Fitting a minibinder to a Balneolaceae protein

The surface this binder covers is mostly beta strand, with a hydrophobic patch beside exposed backbone and several positive side chains. It belongs to a putative ATP-dependent zinc protease domain-containing protein from Balneolaceae.

Target sequence: MQTENRKPVIGRLEKIDLPDLSIRNLDAKIDTGAYTSSLHCHRIELFQNKGVLWVRFHVLDPKHPEYEEIEFRSPVHRIKSVKSSNGRAEERVIIEQKAIFNGESGRIQLSLTDRSEMKYPVLIGRRFIKNRFVVDVSKKYLSQSIK

The 69-residue starting binder: GEEGFFSPKKLREAMRKNYQFLMAFARMYDPDGDDDEDDDEETKKRKEAERQRMMEKAEKEYQEFLASQ

Co-folded model of the target and the binder:
């Protein structure tokens, strides 16, 4: 009989903190259909400072009830070129941030997206959950009970 | 006049900043960005070589710009 070596179970919705951005208690939907996690943003703009590529952005958009007029900045981790449905190349800006999730500190890569139809500020993809968690789609906010 | 919207000094400074931006951008660029999960090592090496080539091109163009001044 083997002793279980179990990954923690998380629900289809959880909370995440991004402490280096001073953002706490964000709703995050677990999206196993996506590899890279995403952050719902507005006014996404690249710039360089002293040879380092940066991005500035607002979290969510003005129509969202939790939107705040706060500009955030982060170094860019990667720019990914992807093709849209019309065949044009689009650049996706990836940042890397400290994350507190399910009571654990870690790192998350976030694709910055400007899509007003996103219901949740964060979608968590397979890159972040692979080898770390099991998702129970029938549950929500299981990480809250671990605090 | 020469001191107007596009003075020679202001134009050179803007071009210098533009090349610095392009080099920073190229350093972070991934030309095949859809699915890294199953990339084998040869594919990862190709992507890194492409990224490196883009940055070298941007830096070469910057140096040629400086030399032409």
């Amino acid at each position: 009989m083997q002793t279980e070596n179990r990954k923690p179970v998380i629900g289809r919705l959880e909370k995440i903190d991004l402490p280096d951005l001073s953002i706490r208690n964000l709703d995050a939907k677990i999206d196993t259909g996506a590899y890279t996690s995403s952050l719902h943003c507005h006014r996404i703009e690249l710039f360089q400072n002293k040879g380092v590529l940066w991005v500035r952005f607002h979290v969510l958009d003005p129509k969202h009830p939790e939107y705040e007029e706060i500009e955030f900045r982060s170094p860019v981790h990667r720019i990914k070129s992807v093709k849209s449905s019309n065949g044009r190349a689009e650049e996706r800006v990836i940042i890397e941030q400290k994350a507190i999730f399910n009571g654990e500190s870690g790192r998350i890569q976030l694709s910055l997206t400007d899509r007003s139809e996103m219901k949740y500020p964060v979608l968590i993809g397979r890159r972040f959950i692979k080898n770390r968690f099991v998702v129970d789609v029938s549950k929500k906010y299981l990480s809250q009970s671990i605090k | 006049g020469e001191e107007g919207f596009f003075s020679p000094k202001k134009l050179r400074e803007a071009m210098r900043k533009n090349y610095q931006f392009l080099m920073a951008f190229a350093r972070m660029y991934d030309p095949d960005g859809d699915d890294d999960e199953d990339d084998d090592e040869e594919t990862k090496k190709r992507k890194e070589a492409e990224r490196q080539r883009m940055m070298e091109k941007a830096e070469k163009e910057y140096q040629e710009f400086l030399a032409s001044q």

The binder lays its first helix on the patch and runs an acidic loop alongside. Every structure and binding change here is predicted by a model, not measured. Swapped residues always belong to the binder, and the partners they touch to the target.

Problem. Binder Ala24, in the first helix, rests against target Leu53. Would swapping alanine 24 to valine make the binder better?

Solution. Probably not; it looks worse. The model finds no reliable placement for the mutant, perhaps because branched valine crowds the site or suits the helix less well.

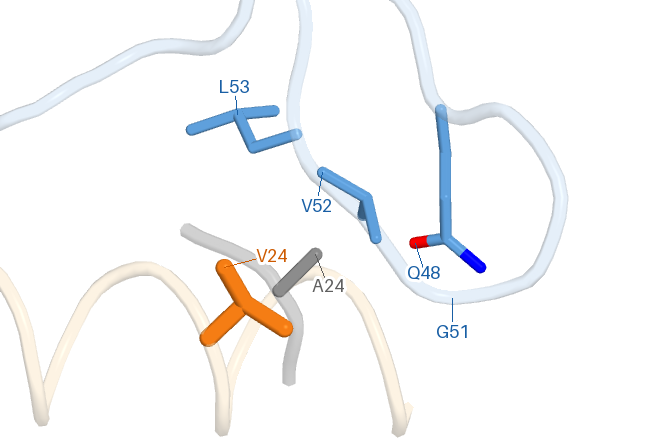
Alanine 24 to valine near target Leu53, with the old side chain gray, the new one orange and target residues blue. In every panel, a dashed line is a polar contact in that particular model; only those that persist from model to model count as bonds in the text.

Problem. In the loop, Glu37 touches target Tyr35 and forms salt bridges with Arg126 and Lys130. Does glutamate 37 to aspartate strengthen or weaken the complex?

Solution. It is predicted to do neither, so the starting design stays. The shorter acid loses Arg126 but keeps Tyr35 and Lys130, which apparently suffices.

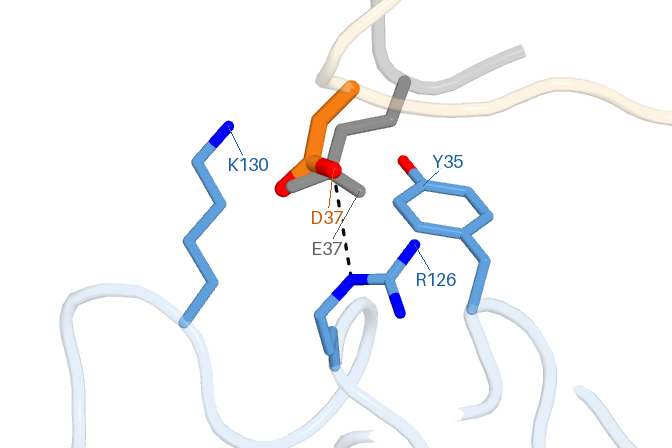
Glutamate 37 to aspartate, with target Tyr35, Arg126 and Lys130.

Problem. Met28 lies against target Leu53 and Val76, and its backbone hydrogen-bonds to that of Ile79. Does methionine 28 to serine improve binding?

Solution. Yes, by prediction, and this becomes the current lead. Serine keeps only the backbone bond. Binder Asp36 takes over target Arg126 from Glu37, and binder Arg51 no longer sits near the like-charged target Arg78. Better charge pairing may outweigh the lost packing.

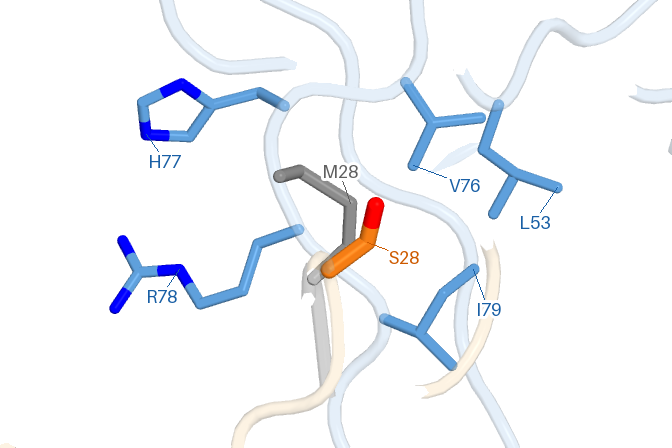
Methionine 28 to serine, with target Leu53, Val76 and Ile79.

Problem. Arg27 grazes target Gly51, and Asp34 grazes Lys80. Imagine the current lead with arginine 27 to lysine and aspartate 34 to leucine. How would its affinity compare?

Solution. Lower affinity is expected. Leu34 nestles against target Lys80, Val82 and Arg92, but target Arg78 loses its salt bridge to binder Asp30 and again has Arg51 nearby. Removing an acid beside this positive surface may cost more than packing repays.

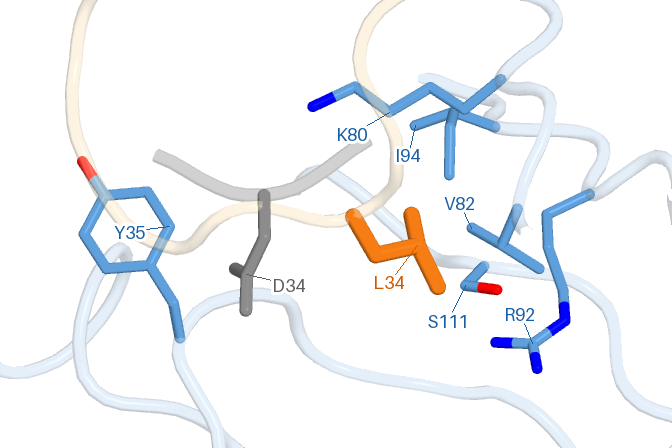
Aspartate 34 to leucine, with target Lys80, Val82 and Arg92.

Problem. Asp30 lies against target Arg78 and Lys80, pairs with the arginine's charge, and makes backbone bonds to Ile79 and Ser81. Gly33 skims Lys80 and Ser81, while Asp36 bridges to Arg126. How do aspartate 30 to valine, glycine 33 to tyrosine and aspartate 36 to tyrosine alter recognition?

Solution. Predicted recognition worsens greatly. Val30 retains only Arg78 packing and the Ile79 bond, Tyr33 hardly reaches Lys80, and Tyr36 has no lasting partner. The lost salt bridges and Ser81 bond probably matter, though no swap is isolated.

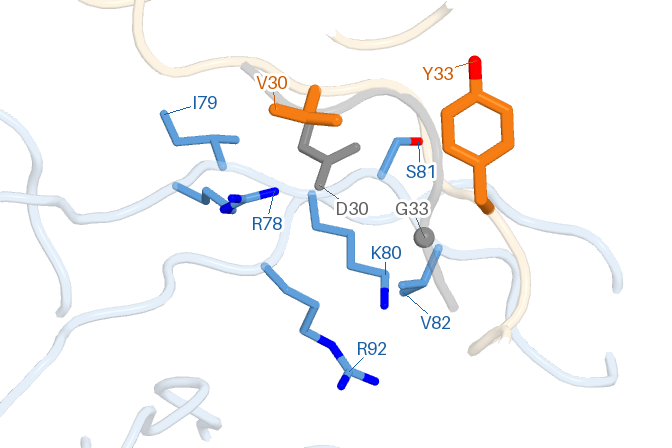
Aspartate 30 to valine and glycine 33 to tyrosine, with target Arg78 through Val82.

Problem. Ser28 offers just its backbone bond to target Ile79, while Glu2 and Gln52 make no steady contact. Do glutamate 2 to glycine, serine 28 to tyrosine and glutamine 52 to arginine tend to improve or spoil binding?

Solution. They tend to spoil it in the model. Tyr28 touches target Leu53 and Val76 and bonds to Leu53's backbone, while the other two stay unengaged. However, binder Gln20, Ala24 and Asp30 lose their packing against Gln48, Leu53 and Lys80 respectively, so the ring may nudge the helix aside.

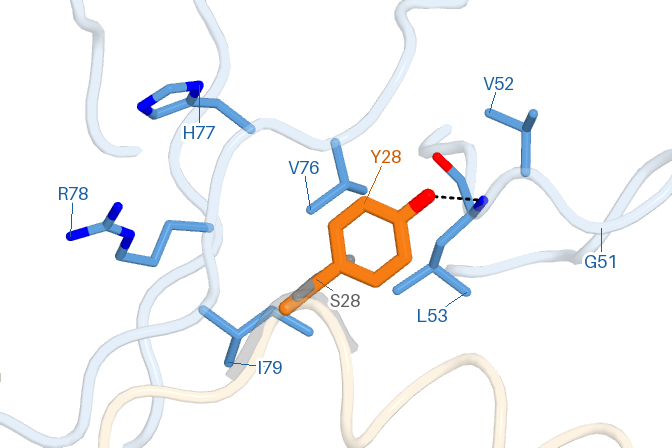
Serine 28 to tyrosine, with target Leu53, Val76 and Ile79.

Problem. Phe21 sits among target Leu46, Phe47, Gln48 and Leu53, Ala24 meets Leu53, and Asp30 holds the strand from Arg78 to Ser81. Would phenylalanine 21 to leucine, alanine 24 to phenylalanine and aspartate 30 to tryptophan make the binder better?

Solution. Probably not; it looks far worse. No trustworthy arrangement emerges, and any of these changes in size or charge could be responsible.

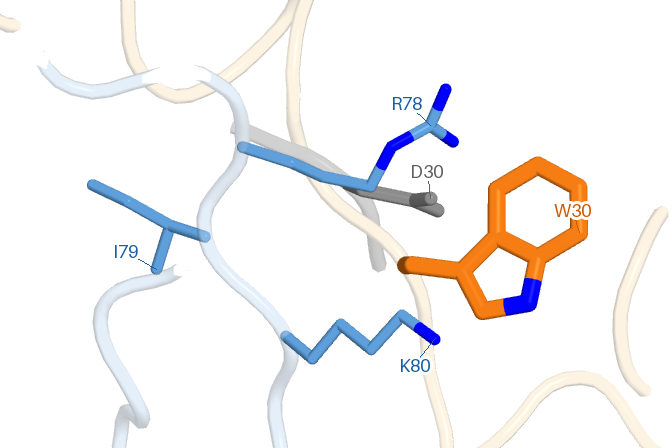
Aspartate 30 to tryptophan, with target Arg78, Ile79 and Lys80.

Problem. Consider Asp30 alone, lying between target Arg78 and Lys80. Does aspartate 30 to methionine strengthen or weaken the complex?

Solution. It weakens the predicted complex severely and leaves the binder's position uncertain. A short acid between two positive side chains plausibly holds the loop where its backbone can pair with the strand.

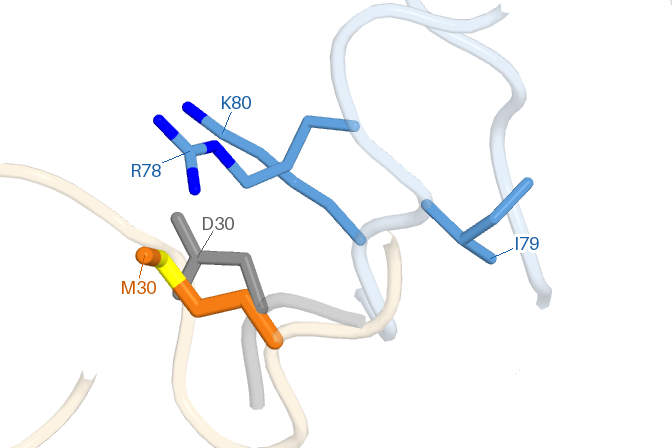
Aspartate 30 to methionine, with target Arg78, Ile79 and Lys80.

Problem. Phe6 has no steady partner, Ser28 bonds to target Ile79, and Glu37 now only brushes Tyr35. Do phenylalanine 6 to tyrosine, serine 28 to arginine and glutamate 37 to aspartate improve binding?

Solution. Yes, the model says, and all three carry forward. Arg28 keeps the Ile79 bond, lies across target Leu53 and Val76, and hydrogen-bonds to the backbones of Val76 and His77. Asp37 pairs with Arg127, while Tyr6 stays free. These gains seem to outweigh the salt bridges that binder Asp30 and Asp36 lose.

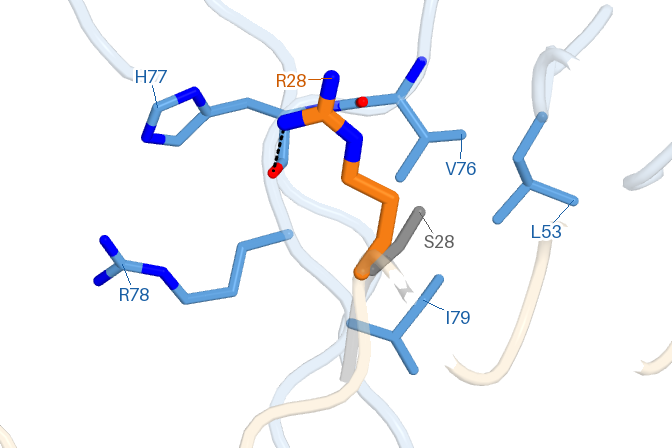
Serine 28 to arginine, with target Leu53, Val76 and His77.

Problem. Arg27 now bonds to target Gly51's backbone, Arg28 holds the contacts just described, and Lys57 has none that last. Imagine arginine 27 to glutamate, arginine 28 to glutamine and lysine 57 to arginine. How would affinity compare?

Solution. Computed affinity is lower. Glu27 lets go, Gln28 keeps only Leu53 and Ile79, and Arg57 adds no contact. Losing the arginines' hydrogen bonds to the target backbone may contribute.

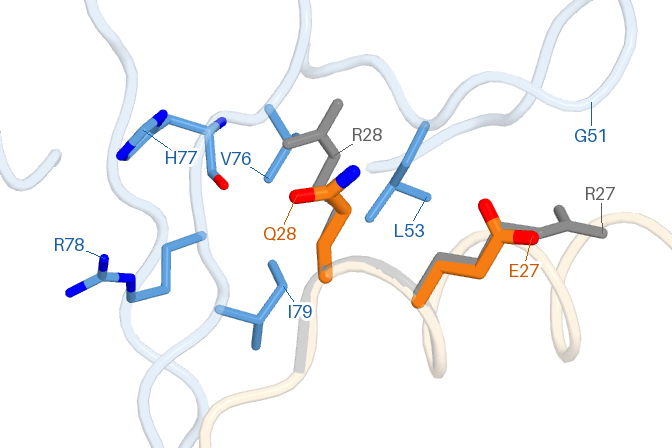
Arginine 27 to glutamate and arginine 28 to glutamine, with target Gly51, Leu53 and Val76.

Problem. Asp36 now makes only glancing contact with target Tyr35. How does aspartate 36 to glutamate alter recognition?

Solution. Predicted recognition is about unchanged, and the swap is dropped. The longer acid settles against Tyr35 and pairs with Arg126, but such contacts may barely repay the cost of restraining a flexible side chain.

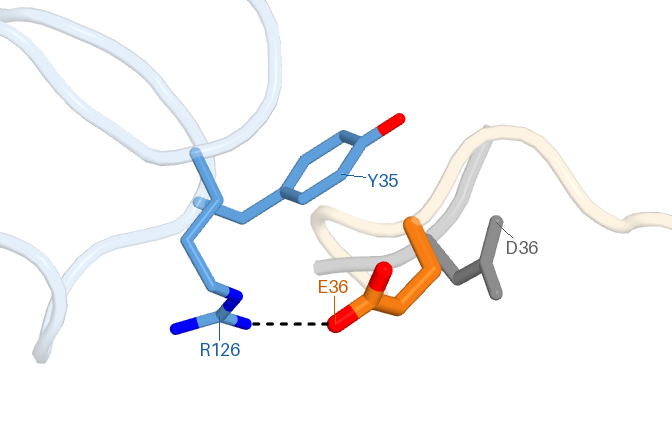
Aspartate 36 to glutamate, with target Tyr35 and Arg126.

Problem. Arg28 engages target Leu53, Val76, His77 and Ile79, while Asp34 scarcely meets Lys80. Do arginine 28 to lysine and aspartate 34 to glycine tend to improve or spoil binding?

Solution. They tend to improve modelled binding, and both join the current lead. Lys28 keeps the packing and Ile79 bond without arginine's extra hydrogen bonds. Target Lys80 gains a bond to Gly34's backbone and a salt bridge to Asp30, and binder Asp35 bonds to target Tyr35. Glycine's flexibility may let the loop settle, though either swap could contribute.

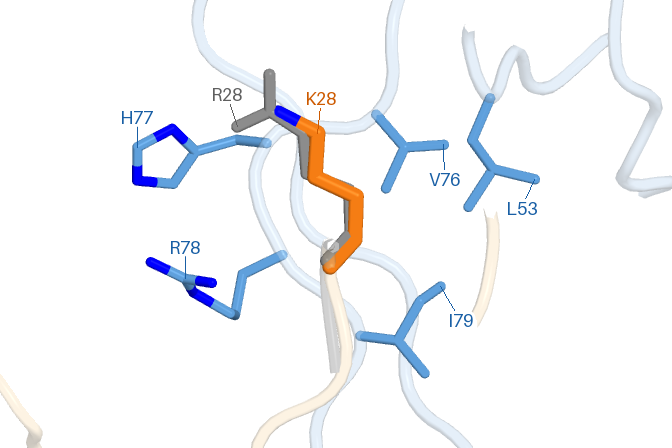
Arginine 28 to lysine, with target Leu53, Val76 and Ile79.

Problem. Asp36 now bridges to both target Arg78 and Lys80, while Ala58 has no steady partner. Would aspartate 36 to glutamate and alanine 58 to leucine make the binder better?

Solution. Probably not; it looks worse. Glu36 holds Arg78 but loses Lys80, and Leu58 stays unengaged. The shorter acid may fit this new setting better, although Leu58 could act through the binder's own fold.

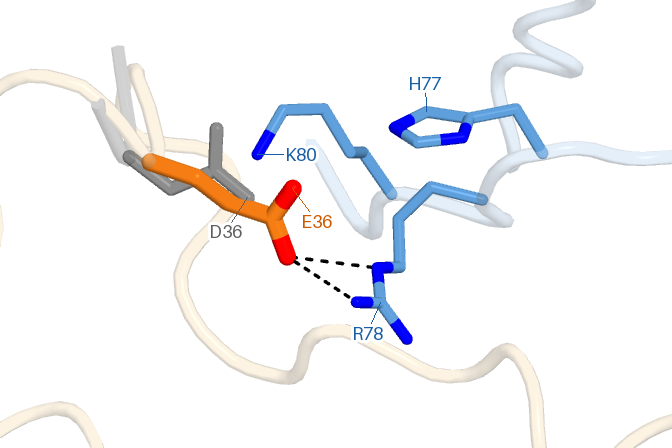
Aspartate 36 to glutamate, with target His77, Arg78 and Lys80.

Problem. Lys17, in the first helix, only just reaches target Gln48. Does lysine 17 to tyrosine improve binding?

Solution. Yes, it is predicted to, and the swap is kept. Tyr17 leans on Gln48 and hydrogen-bonds to its backbone. A rigid ring tipped with a hydroxyl can do both jobs, which likely extends the helix's grip.

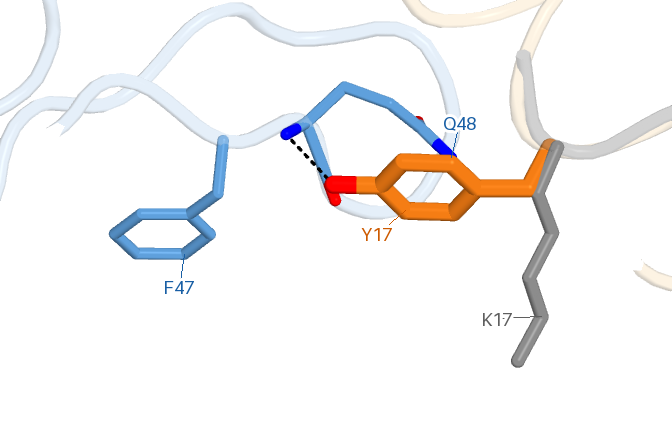
Lysine 17 to tyrosine, with target Phe47 and Gln48.

Problem. Tyr17 holds target Gln48, and Lys28 covers Leu53 and Val76 while bonding to Ile79. Do tyrosine 17 to lysine and lysine 28 to tyrosine improve binding?

Solution. No, they make predicted binding worse. Tyr28 keeps the same partners, but Lys17 loses Gln48. Undoing the previous gain may be explanation enough.

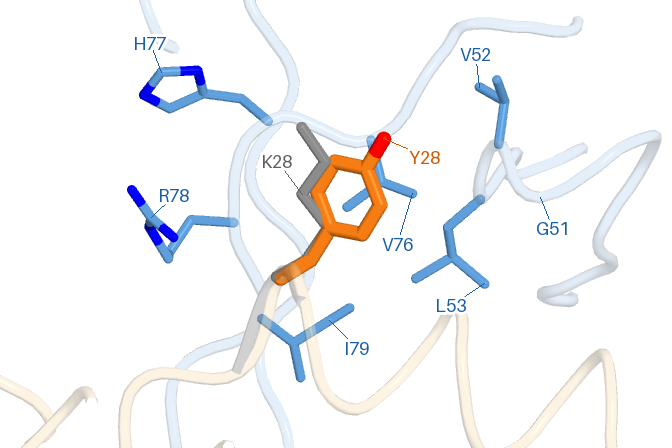
Lysine 28 to tyrosine, with target Leu53, Val76 and Ile79.

Problem. Lys28 still meets target Leu53, Val76 and Ile79, and Gly33 pairs backbone to backbone with Ser81. Imagine lysine 28 to phenylalanine and glycine 33 to valine. How would affinity compare?

Solution. Far lower affinity is predicted, with no dependable structure to inspect. The ring may crowd the helix, or valine may forbid a loop shape that glycine allows.

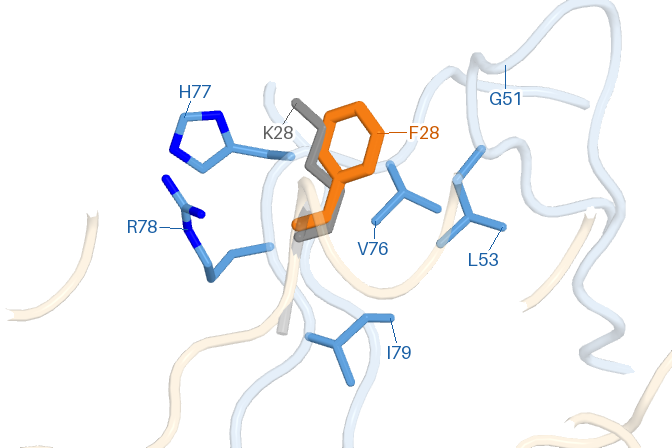
Lysine 28 to phenylalanine, with target Leu53, Val76 and Ile79.

The best design overall carries Tyr6, Tyr17, Lys28, Gly34 and Asp37. It is predicted to bind far better than the start, through a confidently modelled interface.

Final sequence: GEEGFYSPKKLREAMRYNYQFLMAFARKYDPDGGDDDDDDEETKKRKEAERQRMMEKAEKEYQEFLASQ

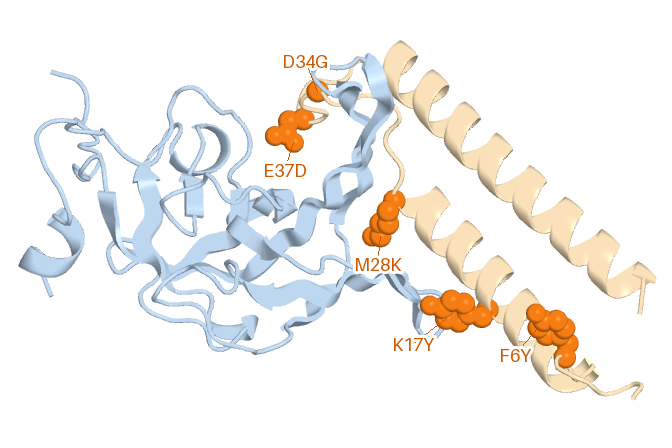
The final complex, with the target pale blue, the binder pale orange and side chains that differ from the start as orange spheres.

What does this target want? On the binder's helix, the predictions favor Tyr17 against target Gln48 and a small Ala24 against Leu53. Phe21 and Phe25 cover the hydrophobic patch around target Leu46, though neither is tested alone. Position 28 bonds through its backbone to target Ile79. Serine, arginine and lysine there all appear in improved mutants, whereas aromatic rings appear only in poorer ones, always alongside other swaps.

In the loop, the predictions favor short acids and flexibility: Asp30 between target Arg78 and Lys80, glycines at 33 and 34 bonding to Ser81 and Lys80, and aspartates at 35 to 37 meeting target Tyr35, Arg78, Lys80 and Arg127. They argue against enlarging Ala24, putting bulky hydrophobic residues in the loop and, most clearly, giving up the acid at position 30.